# A nanobody against bacterial FabZ

The target is the bacterial 3-hydroxyacyl-[acyl-carrier-protein] dehydratase FabZ.

Target sequence: MELDARQIMEILPHRYPLLLVDKILHMELGKRIVGVKNVSVNEPYFQGHFPGFPLMPGVYILEAMAQVGGILMIKSLDLQVGKYAVVFAGIDEARFKKPVFPGDQLLLELEVISLKKTLSKMKGVAKVNGQVVAEAVLYAAARELSEITRKDS

Starting nanobody, numbered sequentially along its chain: QLQLVETGGGLVKPGGSLRLSCVVSGFSVNFRIMAWVRQAPGKELEWVSDILADGVVRYYADSVKGRFTISTDNAKNTLYLQMSSLKPEDTAVYYCARIKFLKARQYDYWGQGTQVTVSS

Folding the sequences together gives this model.
Amino acid sequence: MELDARQIMEILPHRYPLLLVDKILHMELGKRIVGVKNVSVNEPYFQGHFPGFPLMPGVYILEAMAQVGGILMIKSLDLQVGKYAVVFAGIDEARFKKPVFPGDQLLLELEVISLKKTLSKMKGVAKVNGQVVAEAVLYAAARELSEITRKDS
Amino acid sequence: QLQLVETGGGLVKPGGSLRLSCVVSGFSVNFRIMAWVRQAPGKELEWVSDILADGVVRYYADSVKGRFTISTDNAKNTLYLQMSSLKPEDTAVYYCARIKFLKARQYDYWGQGTQVTVSS
């Protein structure tokens, strides 16, 4: 299953400047997903990271991986779009192996380790030009938006 | 039962052209990174080219850039390598292979190979 940017926005609540995923190339429900992010000099974080030396922050590479994994989680668990958000529950074993610059294309591969009703654990790898630039184990939770935005009253 | 079957090898003169085919069964050729890898007699395996998603992503080794084109035909579930301007140093057994998910240039399935010989 391939998804373009409009279809991704129908699944994920993220918008500019936090929506990072451009395309899904392939998705096998409950198993694995492959997405793409094109890294552009126009992205807001290059203003501060770093002045005169644009370098994609490692945390944004992890966020892009997590958005791809979030699509897999939402679609695999048939979560109602617009009612749930997928949020980080944890990140283990994060490694940043090579720098990522404007003009690079990230290939984002995620594989399910564990997938339960509201919790997922996935192995993720980001690649540029066929080489691994980052990897991590990502834990995500599906939460109803009403639960996130409310306080005890 | 995953299976990769290469065909199209043969004897060709320097400067000639050849098209290799790899018929894939057991998975869709579009859903995994597929590769051509070659081995000349007495040499180590040499990565030649990668493809994903009907050519959304393509990479080539420097030694073959501009001369070789990797492609897929999704209807036939087949991987191709179009070789042009062939040189004697292109002589090798050519394998199609599937790159292991989450890895770079590591392979979990191979074909049996097809011999390409470039000589006068």

All structures and binding outcomes described here are computed predictions, and none comes from an experiment.

## CDR2 and CDR1 beside target L25 and H26

The first mutant, V56Y in the nanobody's CDR2, is predicted to improve binding and becomes the running best. Valine touches only target L25, whereas tyrosine also reaches target K23 and V36. The ring probably helps by covering more nonpolar surface, to which even a lysine can contribute through its hydrocarbon stem. The gain comes despite the loss of a hydrogen bond from binder Y59 to the backbone of target N129.

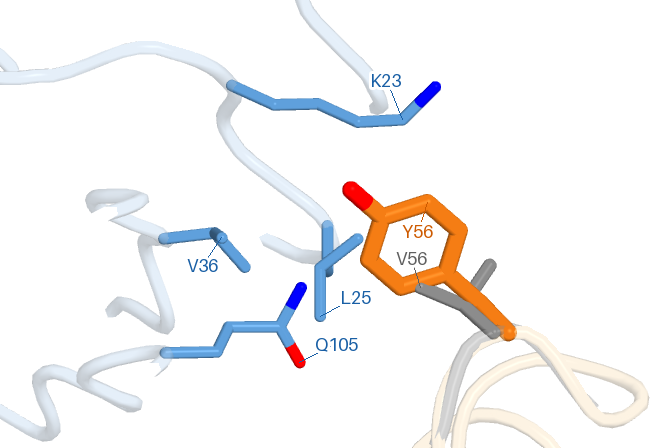
V56Y is shown with target K23, L25, V36 and Q105, with the old side chain in gray, the new one in orange and target residues in blue. These views use one predicted model apiece and draw its polar contacts as dashes; the text goes by what most predictions agree on, which may be fewer bonds.

A53S, in the same loop, leaves the ranking about where it was and is not kept. Serine preserves alanine's contact with target L25 and adds a hydrogen bond to target E2. That bond may merely replace the ones both groups would otherwise make with water.

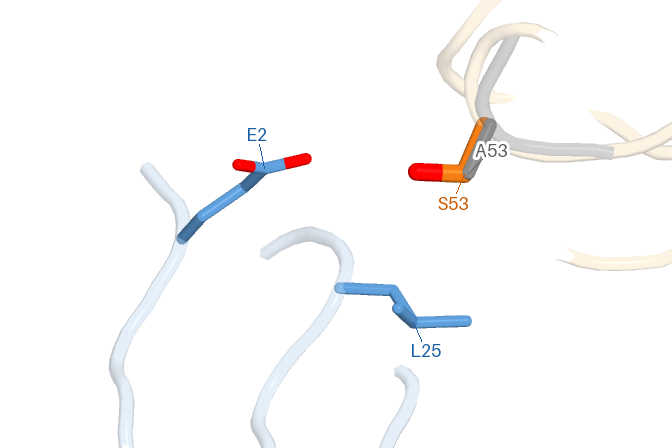
A53S is shown beside target E2 and L25.

With F31S in CDR1, the design ranks better, and the mutation is carried forward. Both side chains lie against target H26, while elsewhere binder Y59 loses touch with target G130. These contacts do not explain the gain, though the site may suit a polar side chain better than a hydrophobic ring.

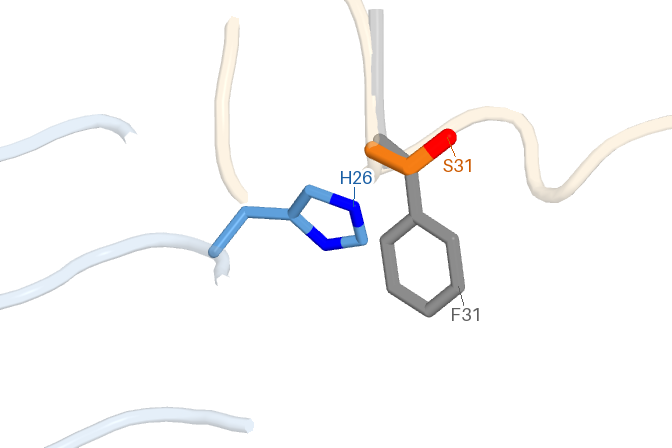
F31S is shown next to target H26.

## CDR2 and CDR3 on the strand from target Q105 to E111

L52I+L102Y ranks far worse than the running best and is dropped. Before the change, binder L52 in CDR2 rests on target L25 and L107. Binder L102 in CDR3 lies against target E109, E111, K123 and V125, and its backbone forms a hydrogen bond to E109. The mutant cannot be placed reliably on the target. Either isoleucine's branch near the backbone or tyrosine's bulk could spoil the fit, but their effects cannot be separated.

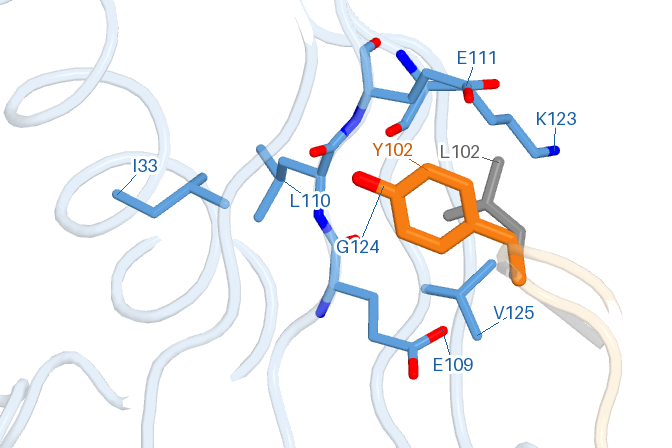
L102Y, superposed on the earlier design's pose, is shown with target residues including E109, E111, K123 and V125.

F101Y in CDR3 is predicted to impair binding severely, so phenylalanine stays. Its ring sits among target R32, V34, E109, L110 and E111, where the stems of the charged residues probably help form a nonpolar seat. Tyrosine adds only a hydroxyl, yet no dependable binding geometry emerges. The seat may lack the room or the hydrogen-bond partner that a buried hydroxyl needs.

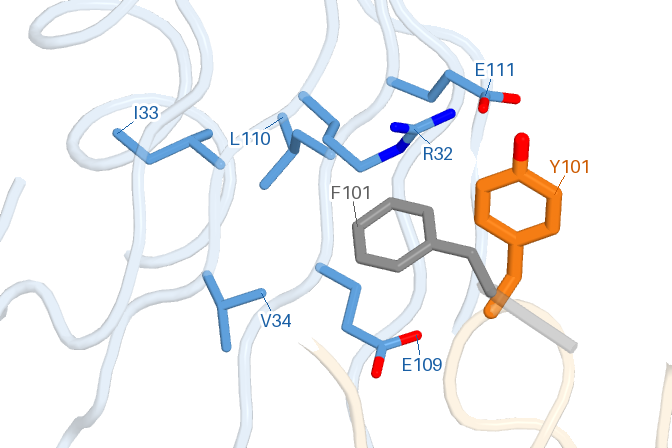
F101Y, overlaid on the earlier pose, is shown among target R32, V34, E109, L110 and E111.

The CDR2 mutant V57L ranks worse and is set aside. Valine only grazes target L25 and Q105, while the longer leucine settles against target L107. The new contact does not account for the decline, although leucine might crowd a patch that binder L52 already occupies.

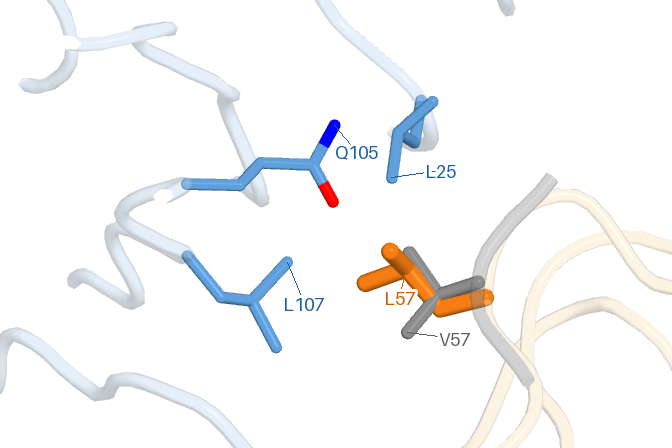
V57L is shown with target L25, Q105 and L107.

Back in CDR3, F101M ranks far worse and is rejected. The ring's contacts around target V34 and L110 give way to an uncertain placement of the nanobody. Methionine is hydrophobic but flexible and lacks a flat face, which suggests that nonpolar character alone is not enough here.

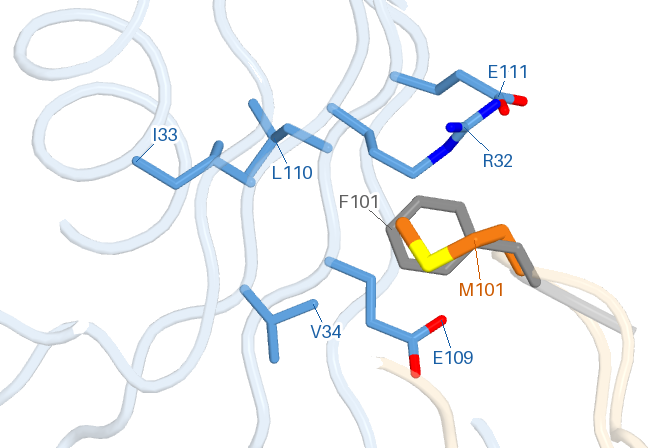
F101M is shown among target R32, V34, E109, L110 and E111.

F101G is also predicted to impair binding greatly and is not kept. Glycine removes the side chain that spans target R32, V34 and the stretch from E109 to E111, and the modelled complex is no longer trustworthy. A vacant seat and a looser loop are both plausible causes.

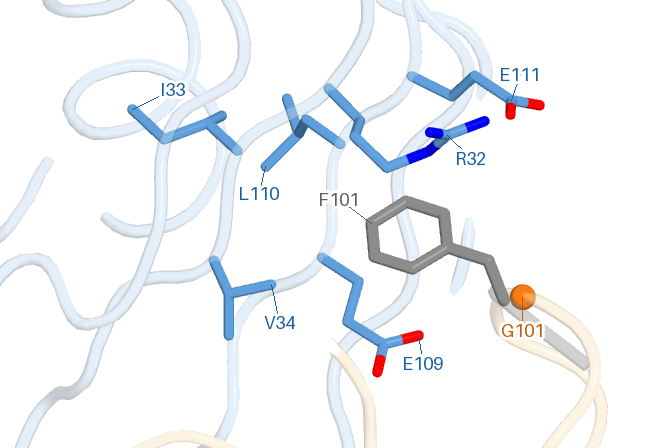
F101G, placed on the earlier pose, is shown with target R32, V34, E109, L110 and E111.

The F101P mutant ranks far worse, leaving the running best unchanged. No reliable bound arrangement is found. Proline's small ring folds back onto its own backbone, so it probably cannot reach target V34 and L110 as phenylalanine does, and it may also bend the loop.

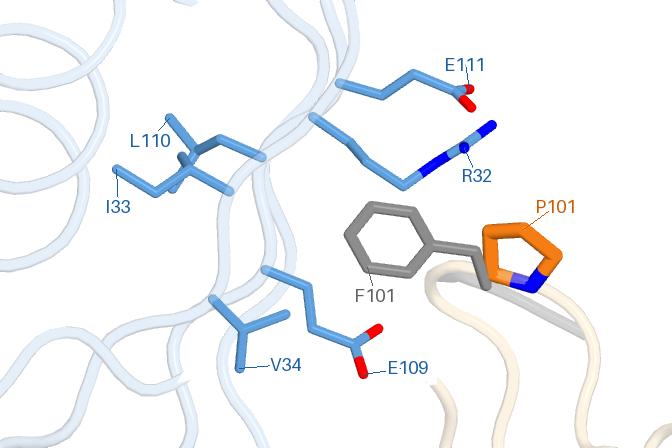
F101P, superposed on the earlier pose, is shown with target R32, V34, E109, L110 and E111.

Y59F+F101R, spanning CDR2 and CDR3, is predicted to impair binding sharply and is discarded. In the running best, Y59 touches target N129 and F101 fills its seat, but the mutant's position is too uncertain to assign contacts. Arginine could in principle pair with target E109 or E111, though it would also lie near target R32. Losing the phenyl ring at 101 is a likely cause given the other mutants there, but this pair does not isolate it.

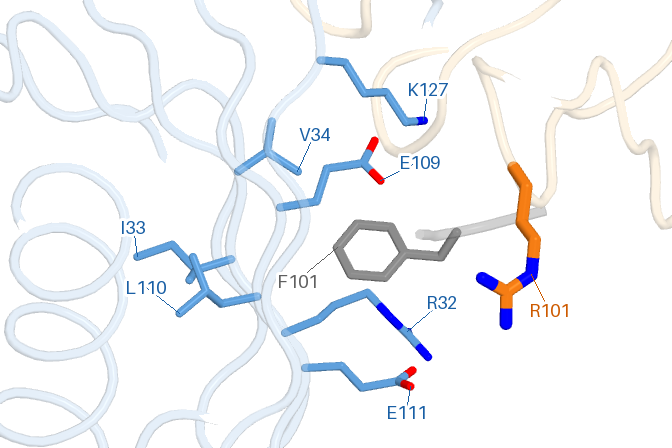
F101R, overlaid on the earlier pose, is shown with target residues including R32, V34, E109, E111 and K127.

## CDR3 across target E109 and K127

I99E in CDR3 ranks better and joins V56Y and F31S in the running best. Isoleucine scarcely reaches target K127, whereas glutamate forms a salt bridge with it. The new carboxylate also lies near the negative charge of target E109, so the attraction to lysine appears to outweigh that repulsion. Elsewhere, binder Y59 regains its contact with target G130.

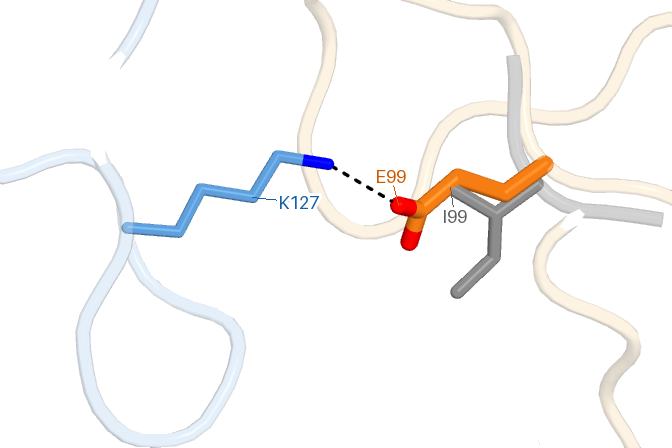
I99E is shown beside target K127.

Repeated on this new background, F101G again ranks far worse and is dropped. With the ring gone from its seat by target V34 and L110, the nanobody has no well-defined position. The salt bridge available to binder E99 apparently cannot make up for that packing.

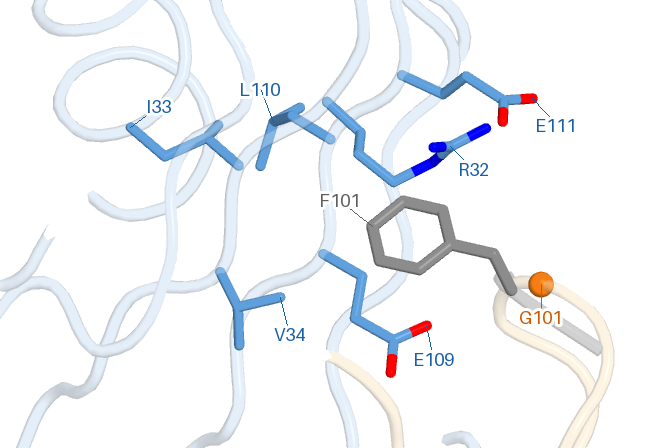
F101G, set onto the earlier design's pose, is shown among target R32, V34, E109, L110 and E111.

At the neighbouring position, L102I is predicted to impair binding, and leucine is retained. Isoleucine keeps the backbone hydrogen bond to target E109 and touches the same target residues, E109, E111, K123 and V125. The contacts therefore leave the decline unexplained. Branching closer to the backbone may make the fit less snug or strain the loop.

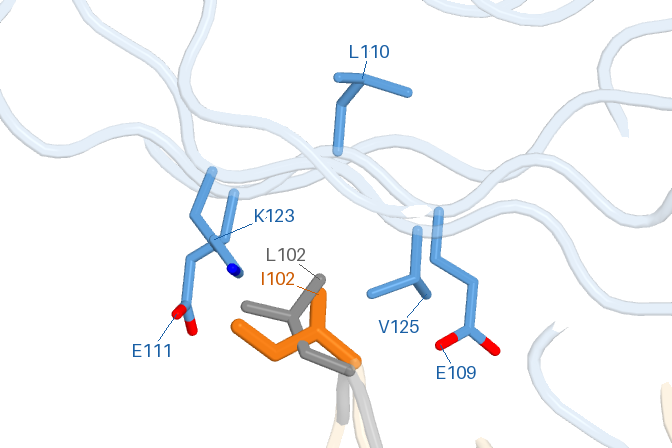
L102I is shown with target E109, L110, E111, K123 and V125.

## The target's N129 loop and the CDR1 contacts

On its own, Y59F in CDR2 ranks worse and is not adopted. Tyrosine lies against target N129 and G130, and without the hydroxyl the ring touches only N129. A wholly nonpolar ring may be poorly suited to this polar loop.

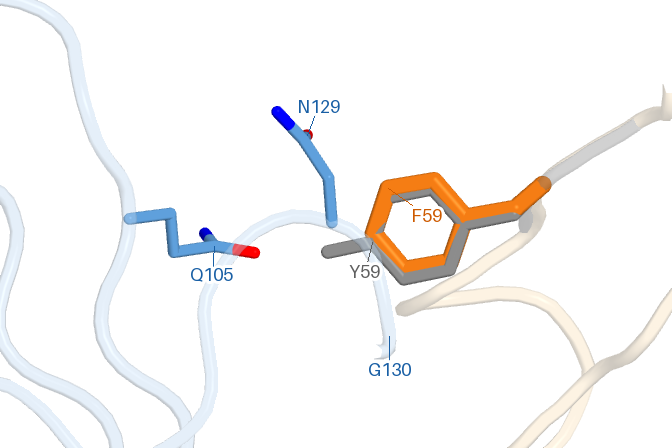
Y59F is shown near target Q105, N129 and G130.

Y59S ranks about level with the running best, which keeps its tyrosine. Serine gives up the contacts with target N129 and G130 and makes no lasting ones in their place. Lost packing is thus an unlikely explanation for the phenylalanine result. Polarity, which serine and tyrosine share, fits both outcomes better.

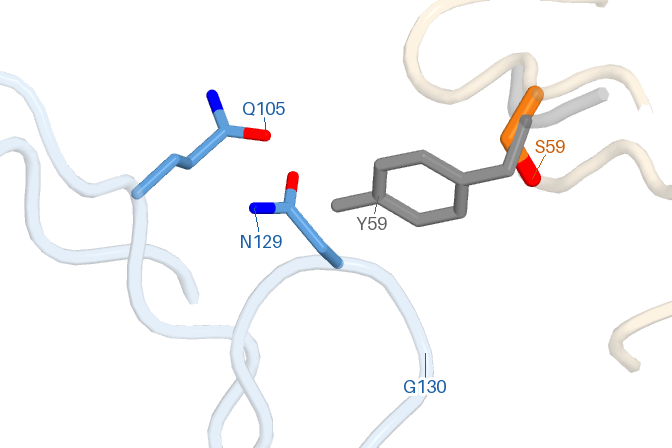
Y59S is shown near target Q105, N129 and G130.

In CDR1, S31K makes no appreciable difference to predicted binding and is not carried forward. Lysine rests on target H26 as serine does, and a backbone hydrogen bond to H26 appears. Since a short and a long polar residue fare alike, the earlier gain from replacing phenylalanine probably owes more to polarity than to size.

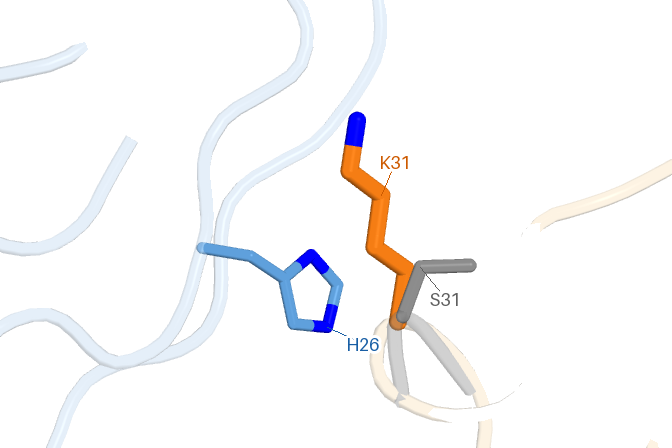
S31K is shown next to target H26.

The binder mutation I33T, also in CDR1, ranks far worse and is rejected. Isoleucine only brushes target L107, E109 and K127, and threonine keeps just a faint contact with E109. Such light contacts do not explain so large a loss. Isoleucine may instead support the nanobody's own binding loops in a way that the smaller, more polar threonine cannot.

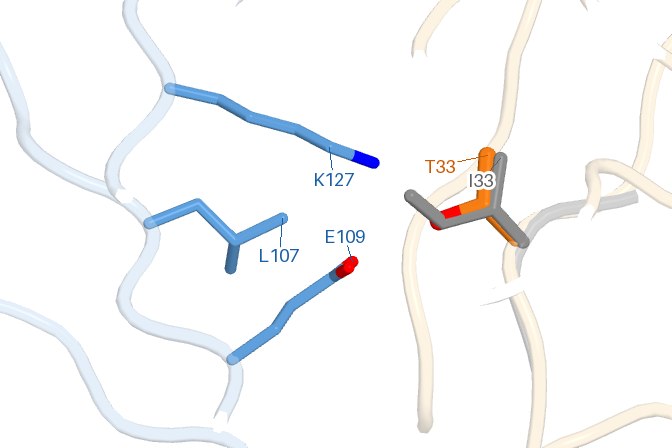
Binder I33T is shown with target L107, E109 and K127.

R58I+Y59H in CDR2 is predicted to improve binding, and both mutations enter the running best. Neither arginine nor isoleucine at 58 holds a persistent contact with the target. Histidine at 59 stays against target N129 but loses tyrosine's contact with G130, so the contacts offer no clear reason for the gain. Histidine fits the apparent preference for polarity at 59, and isoleucine could act through the nanobody's own structure or charge, but neither mutation can be credited alone.

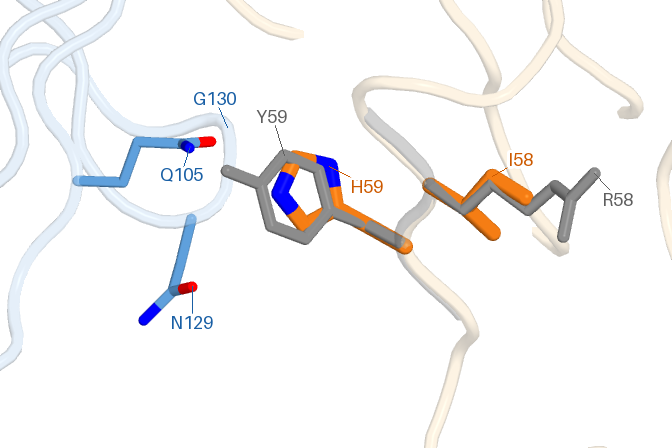
R58I+Y59H is shown with target Q105, N129 and G130.

## The interface as a whole

The best design overall carries F31S+V56Y+R58I+Y59H+I99E. It ranks far better than the starting nanobody, and its interface is modelled with confidence.

Final sequence: QLQLVETGGGLVKPGGSLRLSCVVSGFSVNSRIMAWVRQAPGKELEWVSDILADGYVIHYADSVKGRFTISTDNAKNTLYLQMSSLKPEDTAVYYCAREKFLKARQYDYWGQGTQVTVSS

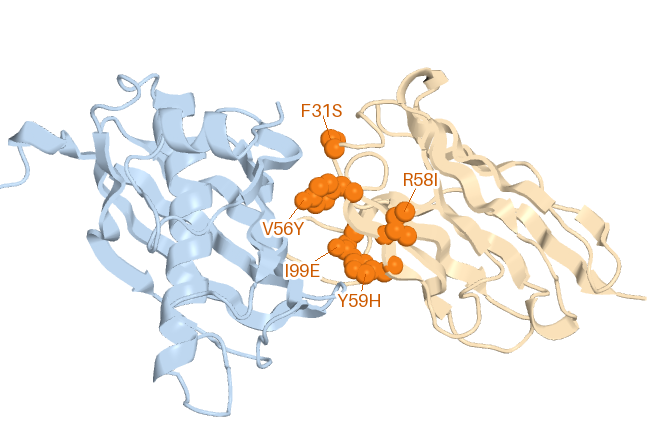
The whole final complex is shown with the target in pale blue, the binder in pale orange and the side chains that differ from the start as orange spheres.

On this face of FabZ, formed mostly by strands, the predictions favor a binder anchored through CDR3. They call for phenylalanine at 101, seated among target R32, V34, E109, L110 and E111, and for leucine at 102, reaching target K123 and V125. Backbone hydrogen bonds from binder L102 to target E109 and from binder K103 to target K127 accompany this packing, and glutamate at 99 supplies a favorable countercharge for K127.

Around that anchor, the predictions favor tyrosine at binder position 56 over target K23, L25 and V36, with binder L52 and A53 remaining against target L107 and L25. Binder positions 31 and 59 accept side chains of quite different sizes, and the polar ones tried fare better than phenylalanine. Isoleucine at 58 is supported only in combination with histidine at 59.

The changes to avoid in the binder are replacing F101, even with tyrosine, putting threonine at 33, isoleucine at 102 or leucine at 57, and combining L52I with L102Y. An extra hydrogen bond at 31 or 53 brings no clear predicted benefit. The designs that rank best preserve the shape of the hydrophobic anchor, broaden the packing around target L25 and meet the charge of target K127.